The surface that the binder covers on large ribosomal subunit protein eL18 from Pyrococcus furiosus has a cluster of arginines at one end, a leucine on a strand and a glycine-rich loop in the middle, and the start of a helix, lined with hydroxyl and charged side chains, at the other end. The binder is an 80-residue minibinder that meets this surface mainly with its second and third helices.

Target sequence: MKRTGPTDPNLRRLIRYLRKKSNEYGVKIWKDVAWRLERPRRQRAEVNVSKINRYANDGEMIVVPGSVLGAGKLEKKVIVAAWKFSETARRKIIEAGGEAITIEELIERNPTGSGVRIME

Starting binder sequence: NDVEEALRLVRRLLREIRRFKRLARLYKDKDYESDFNMLEERAEDILRYLRDKDEIIREYNKTKNLFEDVKEDFIKKISQ

Folding the sequences together gives this model.
Amino acid sequence: MKRTGPTDPNLRRLIRYLRKKSNEYGVKIWKDVAWRLERPRRQRAEVNVSKINRYANDGEMIVVPGSVLGAGKLEKKVIVAAWKFSETARRKIIEAGGEAITIEELIERNPTGSGVRIME
Amino acid sequence: NDVEEALRLVRRLLREIRRFKRLARLYKDKDYESDFNMLEERAEDILRYLRDKDEIIREYNKTKNLFEDVKEDFIKKISQ
């Protein structure tokens, strides 16, 4: 059977942090994000900004358990946390008035994950 | 066989992704080069790890759809 977890030390650290915070604050959302990030890279979320534009509400907080790519338009002001952003994605999110942040920073700002949507 | 045919699709897609990564580099477009690089890594992982036909085709289609979106976006930019 293939390995069940990632080999990238930084990603492993993030996954441990997510589980720790889930237990600390008594919430399931960070454990769910951790579980999605443990998938092999080819099975992790990969989302273009156009999908964020279509489905997110203006002012929403979104977590992508994977990568955000830059294709399409983004007109909504959203706070997006992800494992990775392409440079195109980061630029478009910031140009729309939003933020492209780390998952750790999202947890620091919103420890219980209230109002955070997981997007894949 | 069916698995090899599926892997040939992935190899063809990977060649296309690499072509557009090179094109982005020629245009000095570090932003879109970043997008193509991420898609390249995903396609390489399919070739490296998957050996089930249905799984290969499923991941191929996801990667292809993402790539076509990024390619179209980039082509529009450089055609202006």

All structures and binding effects described here come from computation, not from measurement. Each candidate is made from the best design so far, called the baseline, and compared with it. Substitutions are always in the binder.

We begin with L66→F in helix 3, where the leucine rests against target E46 and L69. Against the target, this variant is predicted to perform far worse than the baseline. It yields no reliable bound structure, so there are no new contacts to inspect. A rigid aromatic ring may be too bulky for the space the leucine fills. L66 stays.

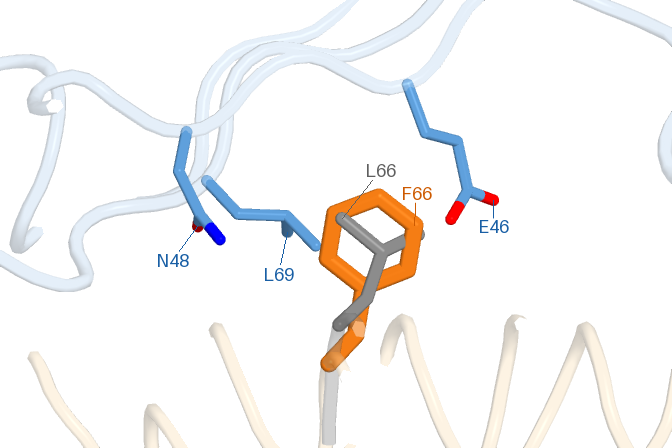
L66→F beside target E46, N48 and L69, with the old side chain in gray, the new one in orange and target residues in blue. Each close-up shows one of several predicted models, with close polar atoms joined by dashes; a bond that most other predictions lack is treated as absent in the text.

E59→Q changes a helix 3 glutamate that only grazes target R42 and Q43. In this variant, predicted recognition of the target is slightly better. The glutamine is just as peripheral, but binder D45 moves its salt bridge from target R41 to R42 and gains a hydrogen bond to that residue's backbone. The small benefit may therefore be indirect. This candidate becomes the baseline.

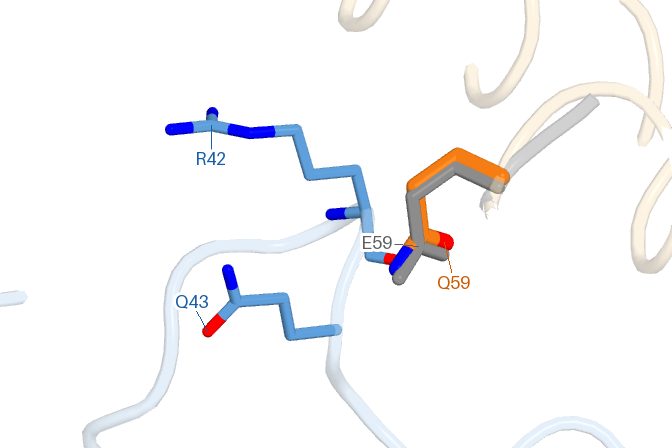
E59→Q with target R42 and Q43.

E33→K reverses the charge of a helix 2 residue that has no lasting contact with the target. The variant is expected to engage the target about as strongly as the baseline does. The lysine finds no stable partner either, although binder M38 picks up a contact with target K84. Charge seems to matter little at this position outside the interface, and the substitution is not kept.

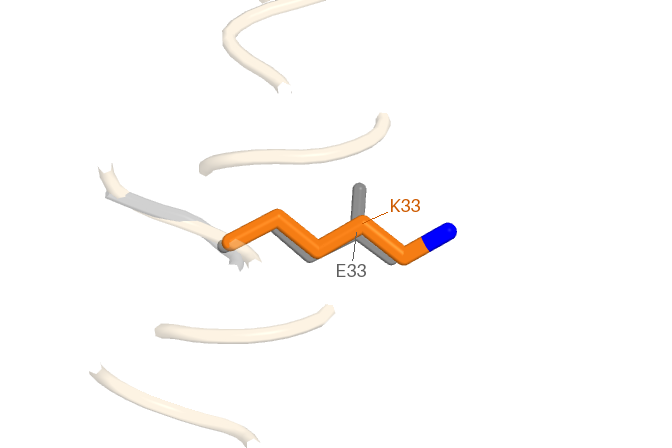
E33→K, with no target residue near enough to be drawn.

M38→I/D69→A alters both contacting helices. The methionine in helix 2 lies against target L69, F85 and S86, while the aspartate in helix 3 merely brushes target N48 and A71. Carrying this pair, the binder forms a modelled interaction that is stronger than the baseline's. I38 touches target S67, L69, K84 and S86, A69 remains marginal, and binder E41 gains a salt bridge to target K84. A branched, less flexible side chain may suit the central patch, or removing a little-used carboxylate may lower the cost of shedding water. We cannot separate these effects, and both substitutions go forward.

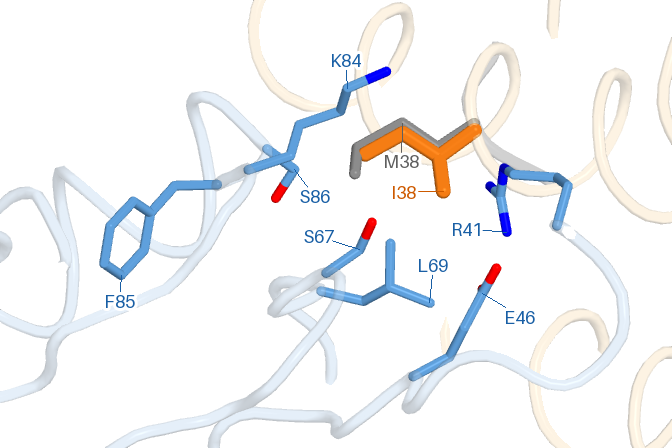
M38→I among target residues including S67, L69, K84, F85 and S86.

In I46→V/L50→D, both positions face target R42: the helix 2 isoleucine hardly reaches it, and the leucine in the following loop leans on it. Modelled in complex with the target, this variant appears to be a stronger binder. V46 now sits against the arginine, and D50 keeps the leucine's contact while adding a salt bridge. An arginine offers both a hydrocarbon stem and a charged tip, and the pair plausibly complements both. The two substitutions enter the baseline together.

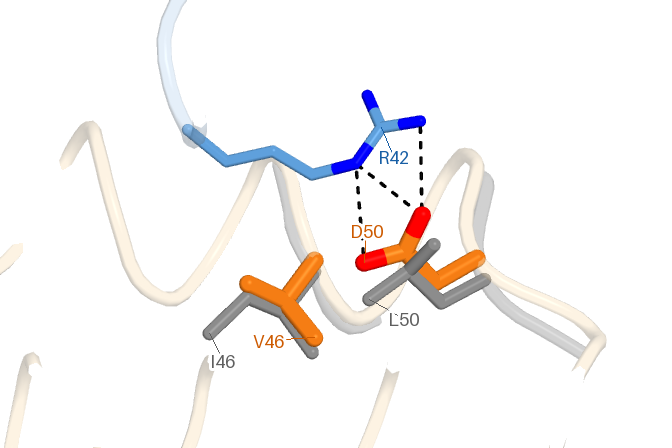
I46→V/L50→D around target R42.

Consider I38→L/D73→E. In the current baseline, I38 contacts target L69, K84 and S86. D73, in helix 3, touches target A71, hydrogen-bonds to the backbone of G72 and forms a salt bridge with K92. The variant is computed to perform worse against the target than the baseline. E73 preserves the aspartate's interactions, but L38 no longer reaches K84, and binder D45 stops packing against target R42. Even conservative changes in branching or length may disturb the fit, though neither can be blamed alone. Both are dropped.

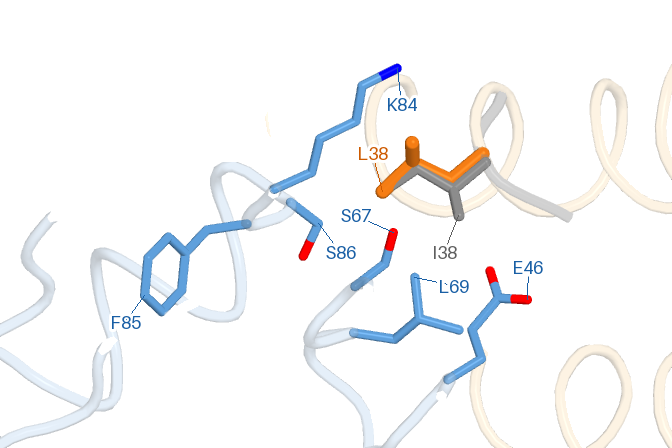
I38→L with target E46, S67, L69, K84, F85 and S86.

D31→W/E41→D changes two acidic residues in helix 2. D31 lies against target E87 and T88, with a backbone hydrogen bond to T88 and a salt bridge to R91, and E41 pairs with target R41 and K84. In this variant, predicted recognition is essentially unchanged. W31 trades the salt bridge for packing against R91 and keeps the other contacts, while D41 holds R41 but not K84. Elsewhere, binder Y49 reaches target K2 and T4, while binder I38 and L66 lose touch with target K84 and E46, respectively. Gains and losses may cancel, and the baseline stands.

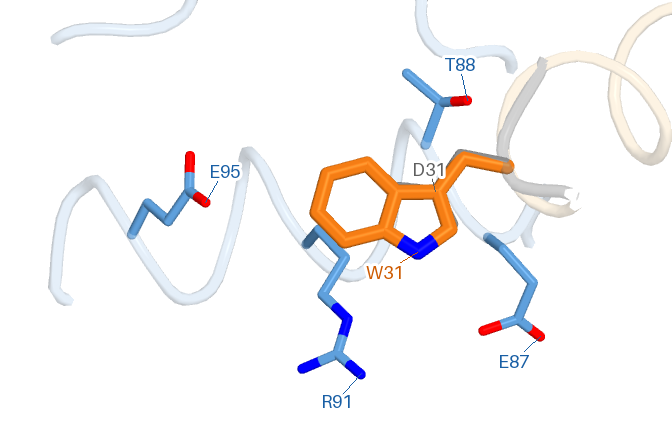
D31→W beside target E87, T88, R91 and E95.

E41→Y/D50→W puts aromatic rings in place of the glutamate paired with target R41 and K84 and the aspartate paired with target R42. This variant is predicted to engage the target less strongly than the baseline does. Y41 rests on R41 without a salt bridge, and W50 makes no persistent contact. New hydrogen bonds from binder Y49 to target R3 and R42 apparently do not compensate. Losing the charge pair at position 50 is a plausible cause, although the tyrosine may contribute. Neither substitution is retained.

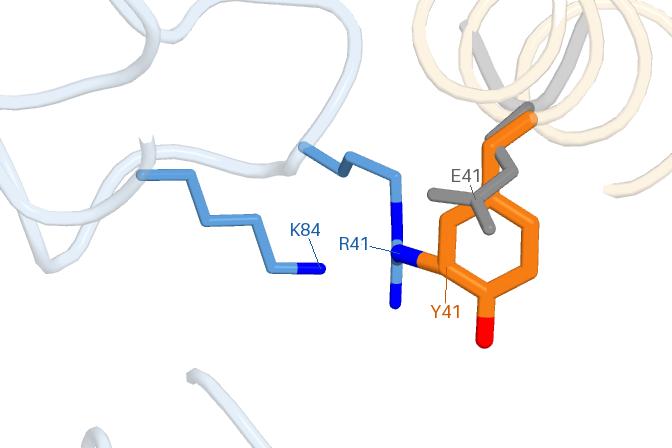
E41→Y with target R41 and K84.

D73→N turns a carboxylate into an amide at the position that contacts target A71, G72 and K92. With this substitution, the binder's computed interaction is weaker than the baseline's. N73 still touches A71 and hydrogen-bonds to the G72 backbone, but the salt bridge to K92 is gone. Because the shape hardly changes and the substitution stands alone, the comparison suggests that the negative charge itself is useful. We keep D73.

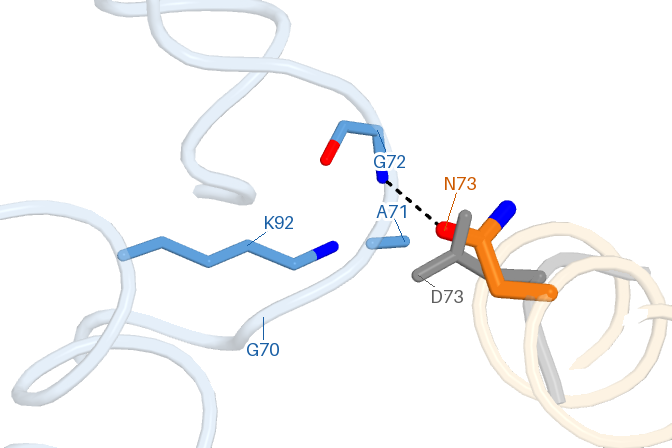
D73→N beside target G70, A71, G72 and K92.

D31→E/Y49→H lengthens the acid that meets target E87, T88 and R91, and replaces a tyrosine that lies against target R42 at the other end of helix 2. In the modelled complex, this variant seems a slightly stronger binder. E31 retains the aspartate's interactions and adds packing against R91, while H49 stays on R42. The extra methylene may let position 31 combine packing with charge pairing, but the histidine could share the credit. Both are carried forward.

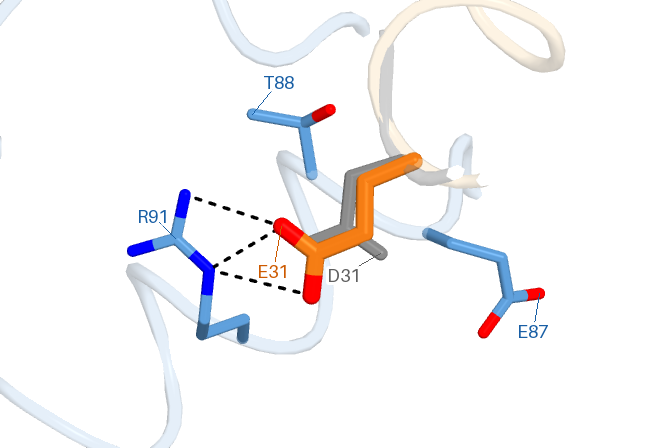
D31→E with target E87, T88 and R91.

Now take D35→T/V46→Y, both in helix 2. D35 sits against target S86 and hydrogen-bonds to S86, T88 and the backbone of G70, and V46 contacts target R42. Against the target, the variant's predicted performance is far worse than the baseline's. No dependable binding arrangement emerges, so we can reason only from the old contacts. Threonine probably cannot reproduce a carboxylate's network of hydrogen bonds, and tyrosine may crowd the arginine. Either could be responsible, and both are discarded.

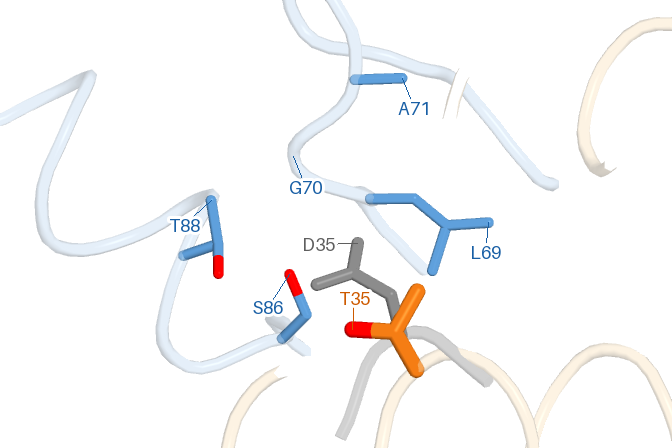
D35→T among target L69, G70, A71, S86 and T88.

H49→W enlarges the ring that rests on target R42. Modelled recognition of the target stays about the same in this variant. The tryptophan leaves R42 for target M1 and R3, and binder D45 gains a salt bridge to R3, while binder E41 and D45 lose contacts with target R41. The larger ring seems to exchange one set of interactions for another of similar value. H49 remains in the baseline.

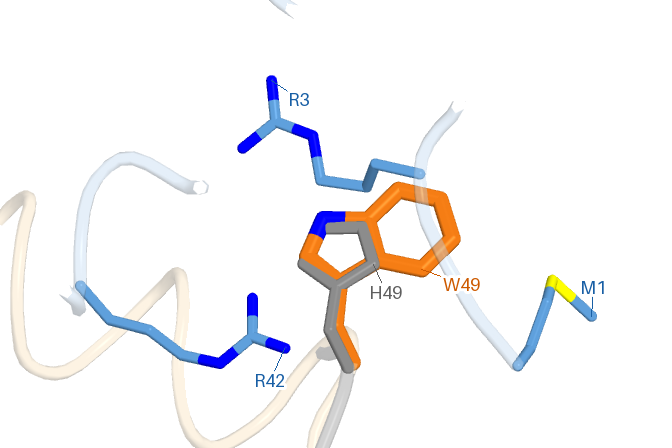
H49→W with target M1, R3 and R42.

E41→P/V70→G replaces the glutamate that pairs with target R41 and K84, along with a helix 3 valine that touches target A71. The variant is expected to engage the target slightly more strongly than the baseline does. P41 lies against R41, and G70 scarcely reaches A71. Binder D45 gains a salt bridge to target R41 but loses its hydrogen bond to the target R42 backbone, binder I38 leaves K84, and binder R48 comes near the like-charged R41. These contacts do not readily explain the gain, particularly as proline and glycine usually destabilize helices. The pair joins the baseline.

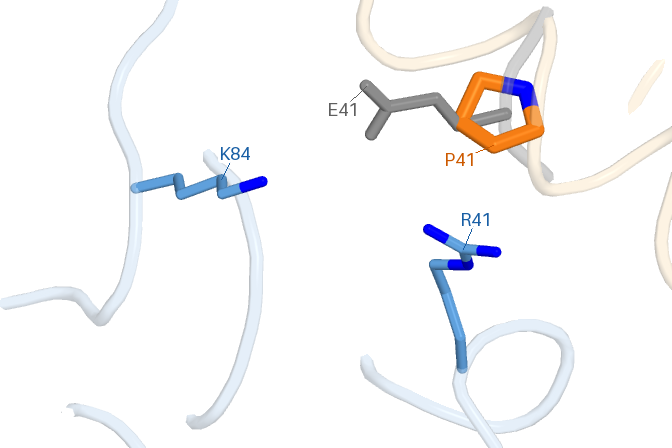
E41→P beside target R41 and K84.

In S34→H/Q59→W, the helix 2 serine nestles against target S86 and E87 and hydrogen-bonds to the E87 backbone, while the glutamine only skims target R42 and Q43. Carrying these substitutions, the binder forms a predicted interaction that is weaker than the baseline's. H34 keeps the serine's contacts, and W59 settles against R42 and Q43. Binder I38 gains contacts too, but binder D35, P41 and R42 lose their packing against target S86, R41 and E46, respectively. The added bulk at either site may shift helix 2 out of its close fit. Neither substitution is adopted.

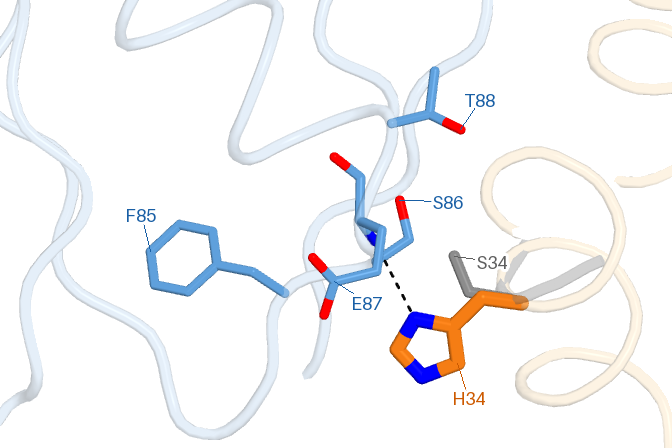
S34→H with target F85, S86, E87 and T88.

The best design overall carries D31→E/M38→I/E41→P/I46→V/Y49→H/L50→D/E59→Q/D69→A/V70→G. It is predicted to bind far better than the starting design, and its interface is modelled with confidence.

Final binder sequence: NDVEEALRLVRRLLREIRRFKRLARLYKDKEYESDFNILEPRAEDVLRHDRDKDEIIRQYNKTKNLFEAGKEDFIKKISQ

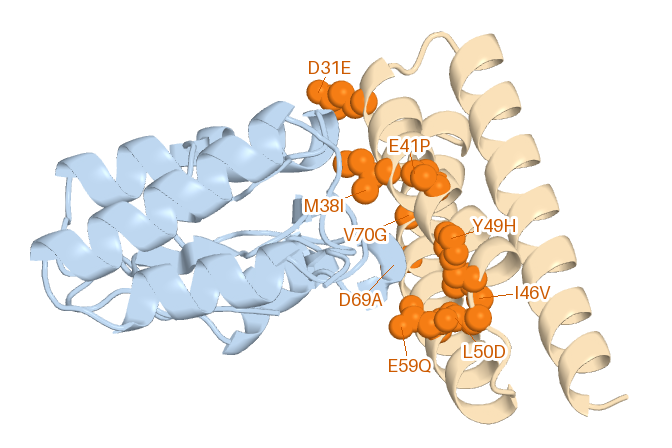
The whole final complex, with the target in pale blue, the binder in pale orange and side chains that differ from the start as orange spheres.

For this target, the predictions favor a compact aliphatic center flanked by acidic side chains. Binder I38, L39 and L66 cover target L69. Around them, binder D45 and D50 pair with target R41 and R42, binder E31 with target R91, and binder D73 with target K92, where the evidence for charge is most direct. Binder Y32, S34 and D35 hydrogen-bond to the target segment from S86 to T88, and binder R42 pairs with target E46 and bonds to nearby backbone, although none of these is tested alone. A small aliphatic residue at binder position 46 and a modest ring at 49 complete the surroundings of target R42.

The predictions argue against phenylalanine at binder position 66 and against neutralizing position 73. With less certainty, because the substitutions come in pairs, they also discourage replacing D35, combining leucine at 38 with glutamate at 73, and placing bulky rings at 34, 46, 50 or 59. Positions 31, 33, 41 and 49 appear more tolerant, but tryptophan at 31 or 49 brings no evident gain. On this surface, the models favor closely fitting side chains and well-placed negative charges over added bulk.